Study Guide: Fitting an Antibody Fv to a Helical Face of Prefoldin

How does an antibody grip the side of a helical bundle that offers few pockets, and that mixes greasy side chains with glutamines and charges? That is the problem posed by the target, prefoldin subunit beta from Archaea, part of a chaperone that holds unfolded proteins. Everything here comes from computation: no binder was made or tested, and all structures and binding effects are predictions.

Target sequence: MNDMSQEMQGKIMQFQQIQQQVQTIAQQKYQIDMQVTEIEKTLEELSKLKKGADIYKSVGTILVKNNDKDGLMKELEEKKETLGIRIKTLTNQEKTLREMHQNLQKELTEAFQKEKA

Starting antibody, VH and VL: VH: EVQLQESGAELVRPGTSVKMSCKAAGYTFKLYPIGWVKQRPGHGLEWIGDIYAILDQINYNEKFKGKATLTADTSSSTAYMQLSSLTSEDSALYYCARNSGLIDYAFAYWGQGTLVTVSA VL: DIVMTQSPASLSASVGETVTITCRASENILNYLTWYQQKQGKSPQLLVYNANNLAEGVPSRFSGSGSGTQFSLKINSLQPEDFGSYYCQHYLSSSLTFGTGTKLEIK

A model of the two together, with the target as the first chain:
């Protein structure tokens, strides 16, 4: 005889899935935040450059000379804004998963109490 | 009223092992992780690891792998920590604490601490 | 290993003053930072979680802020019961470290 019903086993599986999803979201947030930090450092260094300085942009495995400082900075600012939106979306998804986890904890608590009865 | 009751103080010799307990009350034990924290005078707080019984998950601080062993008995709602190969560096106050849940690593509830003294 | 450095290490202040304690992480920890208060001879008590969320029962004179690598705990209108030690704490990829601590003494 199983100590747990099939319904309870399903809820425990959901419990584990939520944990995995939150961990995946956290990893994605770290990756995006690292990109934002790199962009911020690049923008800071670009703002220090004197007129006429050589600028090289990495494109895949090669370096390409780019003399349009203002255009490059605009491109980086737009990428930074897009990444910021992505982080916000992931944060909202994480909040939703945390709420689902709390609700599932309540359901499991009640289920275990009924089985003792 | 979540409560964590730790076992009493231990006076032990170097090279031996000690096992301490943390009995939980006021909630469904297996649904929340239990963490362990070391405090030595002048060294602040150190996280040792945690155990999440319903998921069969145990996480260790790398510094304590081989030193600490975490187990749990869900039938008695008790978490255990065993420290092996004791040295004077292991003399400390050891807390158990309950995380708020799977993904919030805030210790909202703490035991009173178990004092371990390693003495020749 | 992530190092959490608190400043100042100790602080003396008068009742009614506003104080700020800082915590710096050696790496980005997003907003996964917690603050604890530990009074002499007592277990730590949760004050703030996820950088800026007050724990249940914590007075509104406490507030947390920051993200990434730099965080602050602010205590407005300091009260006599606020004296003690304060610790920050993070969890990032199975690495969990407490800060070095800040001792707050009331003048």
């Amino acid at each position: 005889m199983n100590d747990m019903s099939q319904e309870m086993q399903g809820k425990i599986m959901q419990f584990q899935q939520i944990q995995q999803q939150v961990q995946t979201i956290a990893q994605q947030k770290y990756q995006i935040d690292m990109q934002v930090t790199e962009i911020e450092k690049t923008l800071e260094e670009l703002s220090k450059l004197k007129k006429g300085a050589d600028i090289y942009k990495s494109v895949g495995t090669i370096l390409v000379k780019n003399n349009d400082k203002d255009g490059l900075m605009k491109e980086l600012e737009e990428k930074k804004e897009t990444l910021g939106i992505r982080i916000k979306t992931l944060t909202n998804q994480e909040k939703t998963l945390r709420e689902m986890h709390q609700n599932l904890q309540k359901e499991l608590t009640e289920a275990f109490q009924k089985e003792k009865a | 009223e979540v409560q964590l009751q730790e076992s009493g103080a231990e006076l032990v010799r170097p090279g031996t092992s000690v096992k301490m307990s943390c009995k939980a009350a006021g909630y469904t034990f297996k649904l929340y992780p239990i963490g362990w924290v070391k405090q030595r005078p002048g060294h602040g707080l150190e996280w040792i690891g945690d155990i999440y019984a319903i998921l069969d998950q145990i996480n260790y601080n790398e510094k304590f792998k081989g030193k600490a062993t975490l187990t749990a008995d869900t039938s008695s709602s008790t978490a255990y920590m065993q420290l092996s190969s004791l040295t004077s560096e292991d003399s400390a106050l050891y807390y158990c604490a309950r995380n708020s849940g799977l993904i919030d690593y805030a210790f909202a509830y703490w035991g009173q601490g178990t004092l371990v003294t390693v003495s020749a | 290993d992530i190092v959490m450095t608190q400043s100042p290490a100790s602080l003396s202040a008068s009742v009614g003053e506003t104080v700020t304690i800082t915590c710096r992480a050696s790496e980005n920890i997003l907003n996964y930072l917690t603050w604890y208060q530990q009074k002499q001879g007592k277990s730590p008590q949760l004050l703030v979680y996820n950088a800026n969320n007050l724990a249940e029962g914590v007075p509104s004179r406490f507030s947390g802020s920051g993200s990434g690598t730099q965080f602050s705990l602010k205590i407005n209108s300091l009260q006599p019961e606020d004296f003690g030690s304060y610790y920050c704490q993070h969890y990032l990829s199975s690495s969990l470290t407490f800060g070095t601590g800040t001792k707050l003494e009331i003048k």

Numbering runs sequentially along each chain. In the starting model, VH loops H1 and H2 lie near target Ile12, Phe15, Leu108 and Phe112, VH loop H3 lies near target Val22 and Arg98, and VL meets target Lys29, Tyr30, Asp33 and Glu94. Each variant below is built on the running best, which at first is the starting antibody.

Variant 1. Problem: In VH, Leu55 (H2) packs against target Gln16, and Ile103 (H3) against target Val22 and Arg98. What happens with L55K plus I103L? Solution: The pair is strongly disfavored by the calculation, and the running best stands. The model finds no trustworthy placement for either new side chain, so there are no contacts to explain the result. One possible factor is the charge that lysine brings to a spot held by a nonpolar residue.

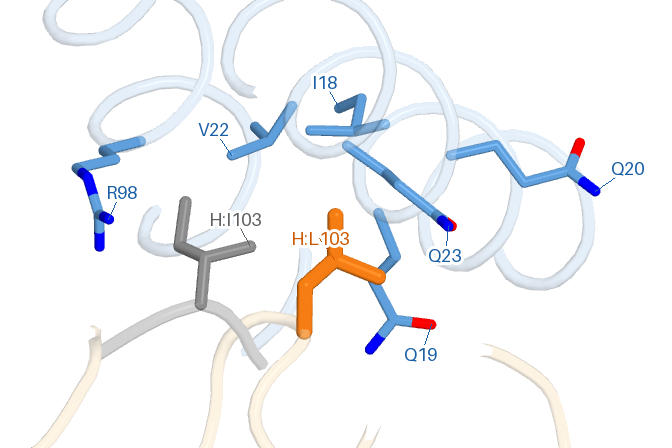
Close-up of VH I103L near target Val22, Gln23 and Arg98, with the old side chain gray, the new one orange and target residues blue. These views use one predicted model apiece and draw its polar contacts as dashes; the text counts only contacts that most of the models share.

Variant 2. Problem: VH Ile103 still touches target Val22 and Arg98, while VL Leu30 (L1) packs on target Lys29, Tyr30 and Asp33. What do VH I103P and VL L30F do together? Solution: The variant is predicted to improve binding and becomes the running best. Pro103 gives up Val22 but gains a backbone hydrogen bond to Arg98. Phe30 packs on Lys29, Asp33 and now Ile87. Phenylalanine's larger nonpolar surface probably helps it reach Ile87, though the pair doesn't show which mutation matters more.

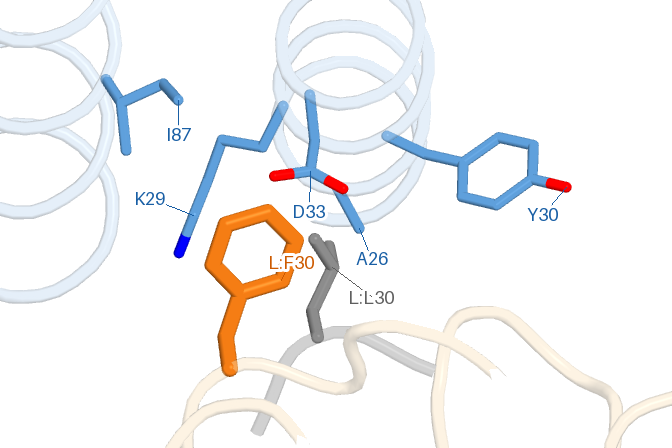
Close-up of VL L30F near target Lys29, Asp33 and Ile87.

Variant 3. Problem: VH Leu55 now packs on target Gln16 and Gln19, and VL Phe30 on target Lys29, Asp33 and Ile87. Can both shrink, through VH L55V and VL F30I? Solution: This variant is predicted to impair binding, so neither mutation is kept. Val55 retains only Gln16, and Ile30 loses Ile87. Smaller side chains likely cover less of the target at both places.

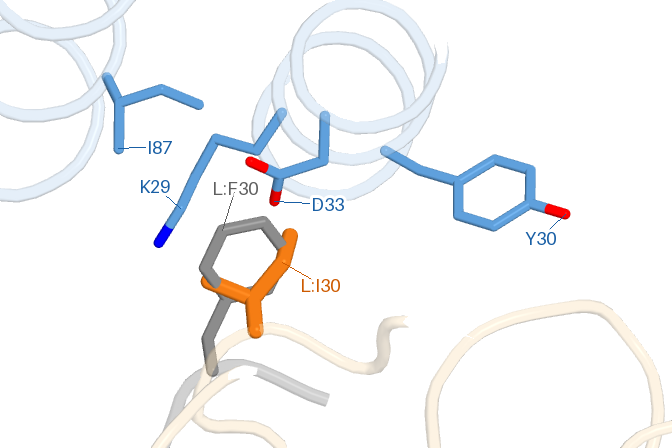
Close-up of VL F30I near target Lys29, Asp33 and Ile87.

Variant 4. Problem: VH Pro103 packs on target Arg98 and bonds to it through its backbone; VL Phe30 covers target Lys29, Asp33 and Ile87. What if both become glycine, P103G in VH and F30G in VL? Solution: The calculation disfavors the change, and the running best is unchanged. Gly103 grazes Arg98 and Gly30 grazes Asp33. New polar contacts appear, including a salt bridge from VH Asp104 to Arg98, but they don't rescue the score. Glycine has no side chain to pack, which probably costs contact at both sites.

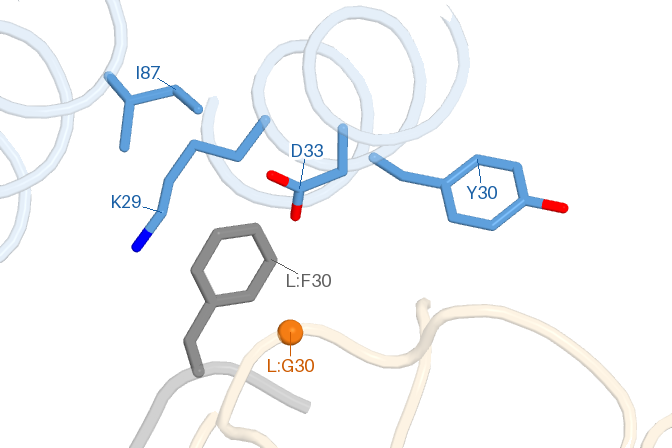
Close-up of VL F30G near target Lys29, Asp33 and Ile87.

Variant 5. Problem: VH Leu102 (H3) packs on target Val22, Arg98 and His101. VL Asn28 (L1) packs on target Asp33 and hydrogen-bonds to it. How do VH L102Y and VL N28M fare? Solution: Together they are predicted to destabilize the complex and are dropped. Tyr102 turns to Gln19, Val22 and Gln23, while Met28 still packs on Asp33 but without the hydrogen bond. VH Asp104 gains a salt bridge to Arg98 as Pro103 loses its backbone bond there. Methionine can't replace asparagine's polar link to a charged aspartate, a likely part of the cost.

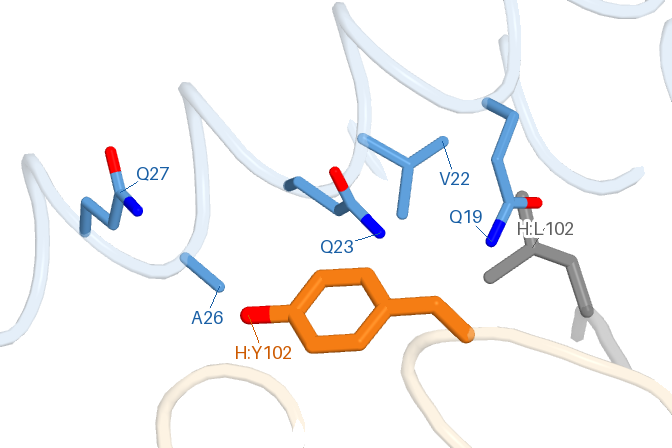
Close-up of VH L102Y near target Gln19, Val22 and Gln23, with the old binder laid onto the new pose.

Variant 6. Problem: VH Ile54 (H2) packs on target Ile12 and Phe15, beside Leu55 on target Gln16 and Gln19. What follows from I54E and L55F? Solution: Binding is predicted to be impaired, and the running best holds. Glu54 only skims Gln16, and Phe55 keeps Gln16 but not Gln19. VH Leu31 also loses its backbone hydrogen bond to target Gln105. A charged glutamate is probably a poor stand-in for isoleucine beside Ile12 and Phe15; the effect of Phe55 can't be separated.

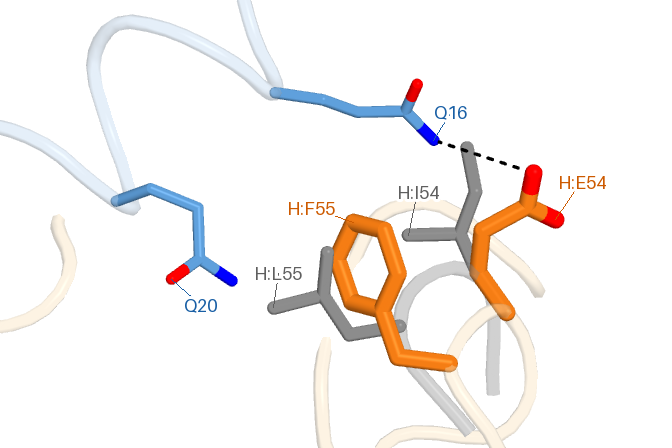
Close-up of VH I54E and L55F near target Gln16 and Gln20, with the old binder laid onto the new pose.

Variant 7. Problem: VH Leu55 packs on target Gln16 and Gln19, and VL Phe30 on target Lys29, Asp33 and Ile87. Does adding polarity help, with VH L55N and VL F30Y? Solution: No; the calculation disfavors the pair, which is set aside. Asn55 makes only marginal contact with Gln16, whereas Tyr30 keeps all of phenylalanine's contacts. VH Lys30 and Leu31 also lose contacts with target Phe112, Gln105 and Thr109. Asparagine's smaller nonpolar surface may explain the loss at 55, but the contacts reveal no clear fault in Tyr30.

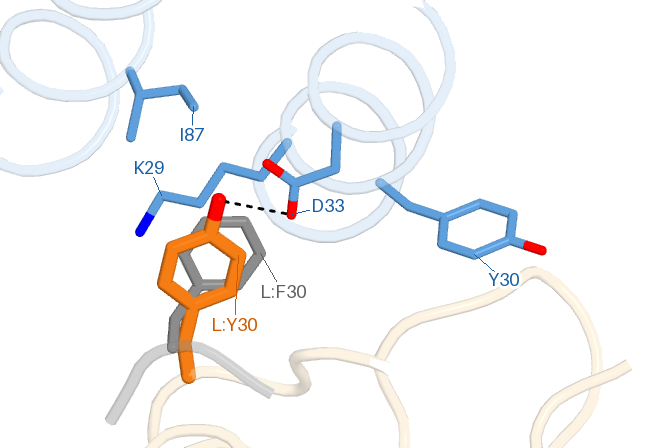
Close-up of VL F30Y near target Lys29, Asp33 and Ile87.

Variant 8. Problem: VH Leu102 packs on target Val22, Arg98 and His101, and VH Pro103 packs on and bonds to Arg98. What do L102Y and P103R do? Solution: The variant is predicted to destabilize the complex severely, and it isn't carried forward. Neither new residue has a reliable modelled position. Placing arginine near the target's own Arg98 invites like-charge repulsion, a plausible contributor.

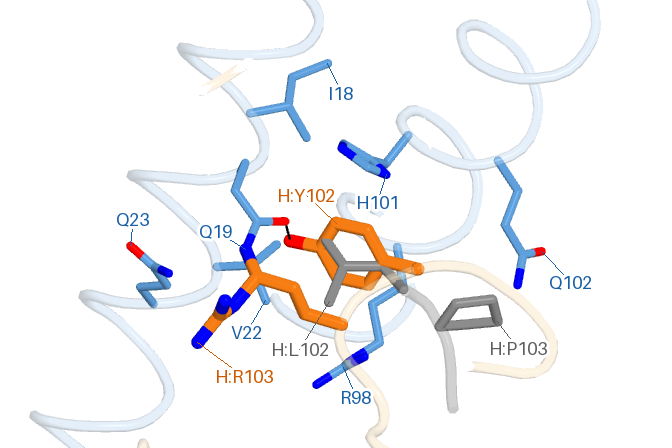
Close-up of VH L102Y and P103R near target Val22, Arg98 and His101.

Variant 9. Problem: VH Tyr27 (H1) has no lasting target contact, while VH Ile54 packs on target Ile12 and Phe15. What do Y27V and I54Y change? Solution: The pair is favored by the calculation and becomes the running best. The whole pose shifts: Val27 packs on Phe112, and Tyr54 packs on Gln16 and hydrogen-bonds to Gln19. VH Lys30 and Leu31 now pack on Ile12. Tyrosine can offer both packing and polarity to glutamines, which may help, but the shift prevents assigning credit.

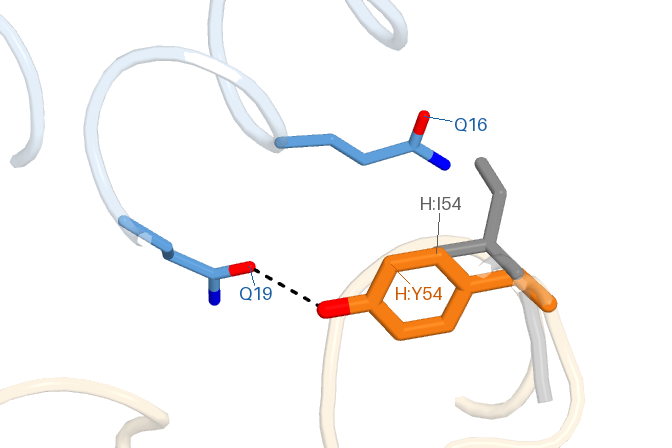
Close-up of VH I54Y near target Gln16 and Gln19, with the old binder laid onto the new pose.

Variant 10. Problem: VH Lys30 (H1) packs on target Met4 and Ile12, with a backbone hydrogen bond to Gln16; VH Tyr54 packs on Gln16 and bonds to Gln19. What about K30F and Y54M? Solution: Binding is predicted to improve, so both mutations enter the running best. Phe30 packs on Met1 and Phe112 and keeps the backbone bond. Met54 barely reaches Gln16, but VH Tyr52 now packs on and hydrogen-bonds to Gln19. An uncharged aromatic ring plausibly suits Met1 and Phe112 better than lysine.

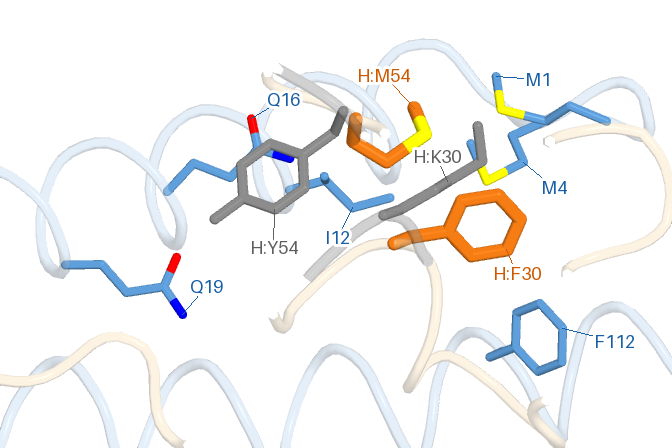
Close-up of VH K30F and Y54M near target Met1, Gln16, Gln19 and Phe112.

Variant 11. Problem: VH Leu31 (H1) packs on target Ile12, Phe15 and Leu108, with a backbone hydrogen bond to Gln19. VL Tyr32 (L1) packs on target Ala26, Tyr30 and Glu94 and hydrogen-bonds to Lys29 and Glu94. Can VH L31P and VL Y32S replace them? Solution: The calculation disfavors this variant by a wide margin, and the running best remains. Neither new residue is placed with confidence. Serine is much smaller than tyrosine and has no aromatic ring, so lost packing is one likely cause.

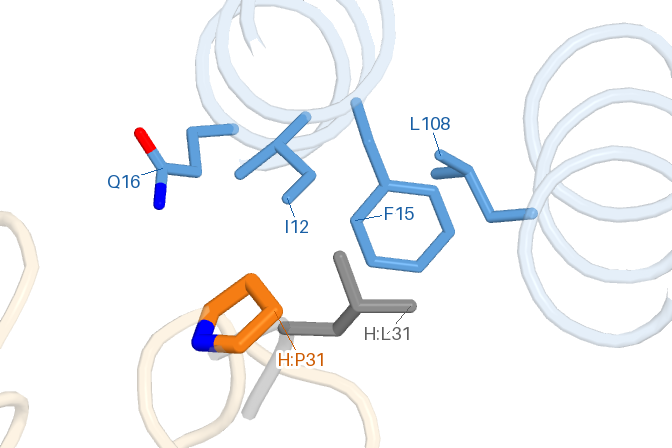
Close-up of VH L31P near target Ile12, Phe15 and Leu108, with the variant laid onto the earlier design's pose.

Variant 12. Problem: VH Leu102 now packs on target Gln19, Val22, Arg98 and His101 and bonds to Gln23 through its backbone; VL Tyr91 (L3) has no stable target contact. What do VH L102N and VL Y91F do? Solution: They are predicted to impair binding and are rejected. Asn102 just grazes Arg98 and His101, and Phe91 still touches nothing steadily. Polar asparagine probably packs less well than leucine against Val22.

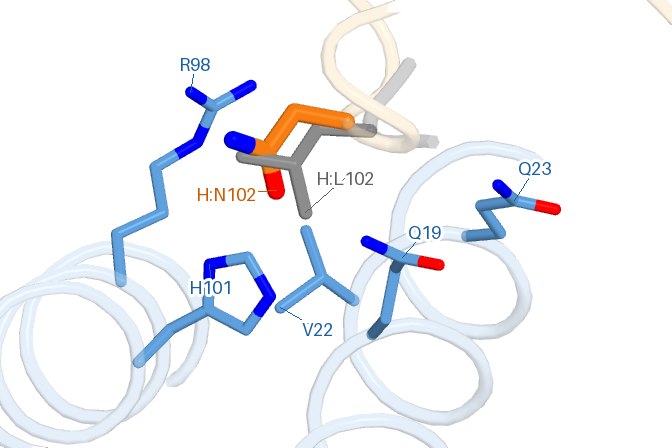
Close-up of VH L102N near target Val22, Gln23, Arg98 and His101.

Variant 13. Problem: VH Val27 packs on target Thr109 and Phe112, and VH Pro103 on target Val22, Gln23 and Ala26. What if V27Y and P103I restore the starting residues? Solution: The complex is predicted to be destabilized, so the running best keeps Val27 and Pro103. The pose shifts again. Tyr27 loses steady contact, while Ile103 gains Gln19, Arg98 and His101. VH Leu31 gives up Ile12 and Phe15. More contacts at 103 don't bring a better result, and the contacts alone don't explain why.

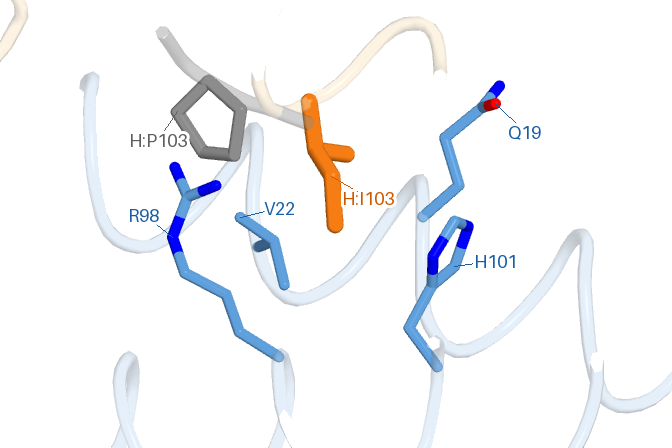
Close-up of VH P103I near target Val22, Arg98 and His101, with the old binder laid onto the new pose.

Variant 14. Problem: VH Leu55 packs on target Gln16, and VH Ser100 (H3) makes a backbone hydrogen bond to Gln19. What do L55P and S100H do? Solution: The pair is predicted to impair binding greatly, and it is discarded. Pro55 hardly meets Gln16, and His100 has no dependable contact. Backbone bonds from VH Leu31, Gly101 and Leu102 to target glutamines also vanish, and a few new polar contacts don't compensate. Losing those bonds probably matters, though neither mutation can be blamed alone.

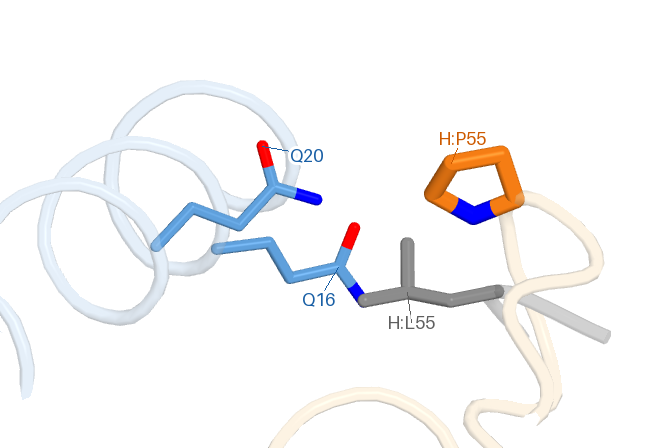
Close-up of VH L55P near target Gln16 and Gln20.

The overall best is therefore the variant 10 design, which carries Y27V, K30F, I54M and I103P in VH and L30F in VL. It is predicted to bind far better than the starting antibody.

Final antibody, VH and VL: VH: EVQLQESGAELVRPGTSVKMSCKAAGVTFFLYPIGWVKQRPGHGLEWIGDIYAMLDQINYNEKFKGKATLTADTSSSTAYMQLSSLTSEDSALYYCARNSGLPDYAFAYWGQGTLVTVSA VL: DIVMTQSPASLSASVGETVTITCRASENIFNYLTWYQQKQGKSPQLLVYNANNLAEGVPSRFSGSGSGTQFSLKINSLQPEDFGSYYCQHYLSSSLTFGTGTKLEIK

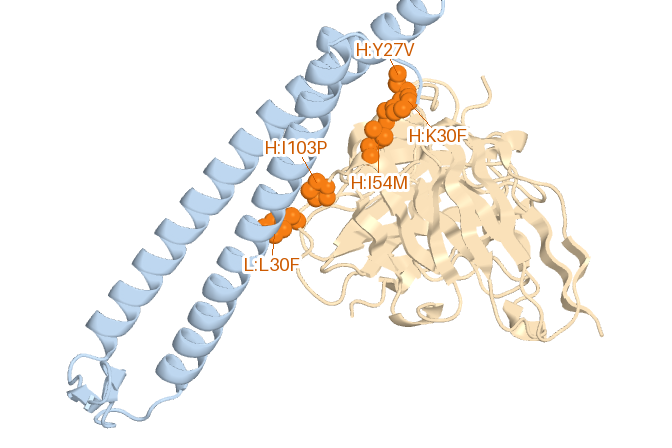
The whole final complex, with the target pale blue, the binder pale orange and the side chains that differ from the start as orange spheres.

What does this target want from a binder? Every variant paired two mutations, so these lessons are what the predictions favor, not isolated effects. In VH, they favor nonpolar side chains at 27, 30 and 31, facing target Met1, Ile12, Phe15, Leu108 and Phe112. They favor Leu55 and Leu102, since every replacement tried there sat in a losing pair. Position 54 looks more permissive: Tyr and Met both appear in improved variants, while Glu appears in a weaker one. Pro103 outlasts Gly, Arg and Ile. In VL, Phe30 is favored over Ile, Gly and Tyr, though tyrosine's contacts look just as good.

Polar partners belong where the target is polar or charged: VH Asp104 and VL Asn50 with Arg98, VL Asn28 with Asp33, and VL Tyr32 with Lys29 and Glu94. The VH backbone at 30, 31 and 100 to 102 bonds to target glutamines, so mutations there deserve caution. Avoid putting charge into the greasy patches, trimming side chains that cover the surface, or placing a positive charge beside Arg98.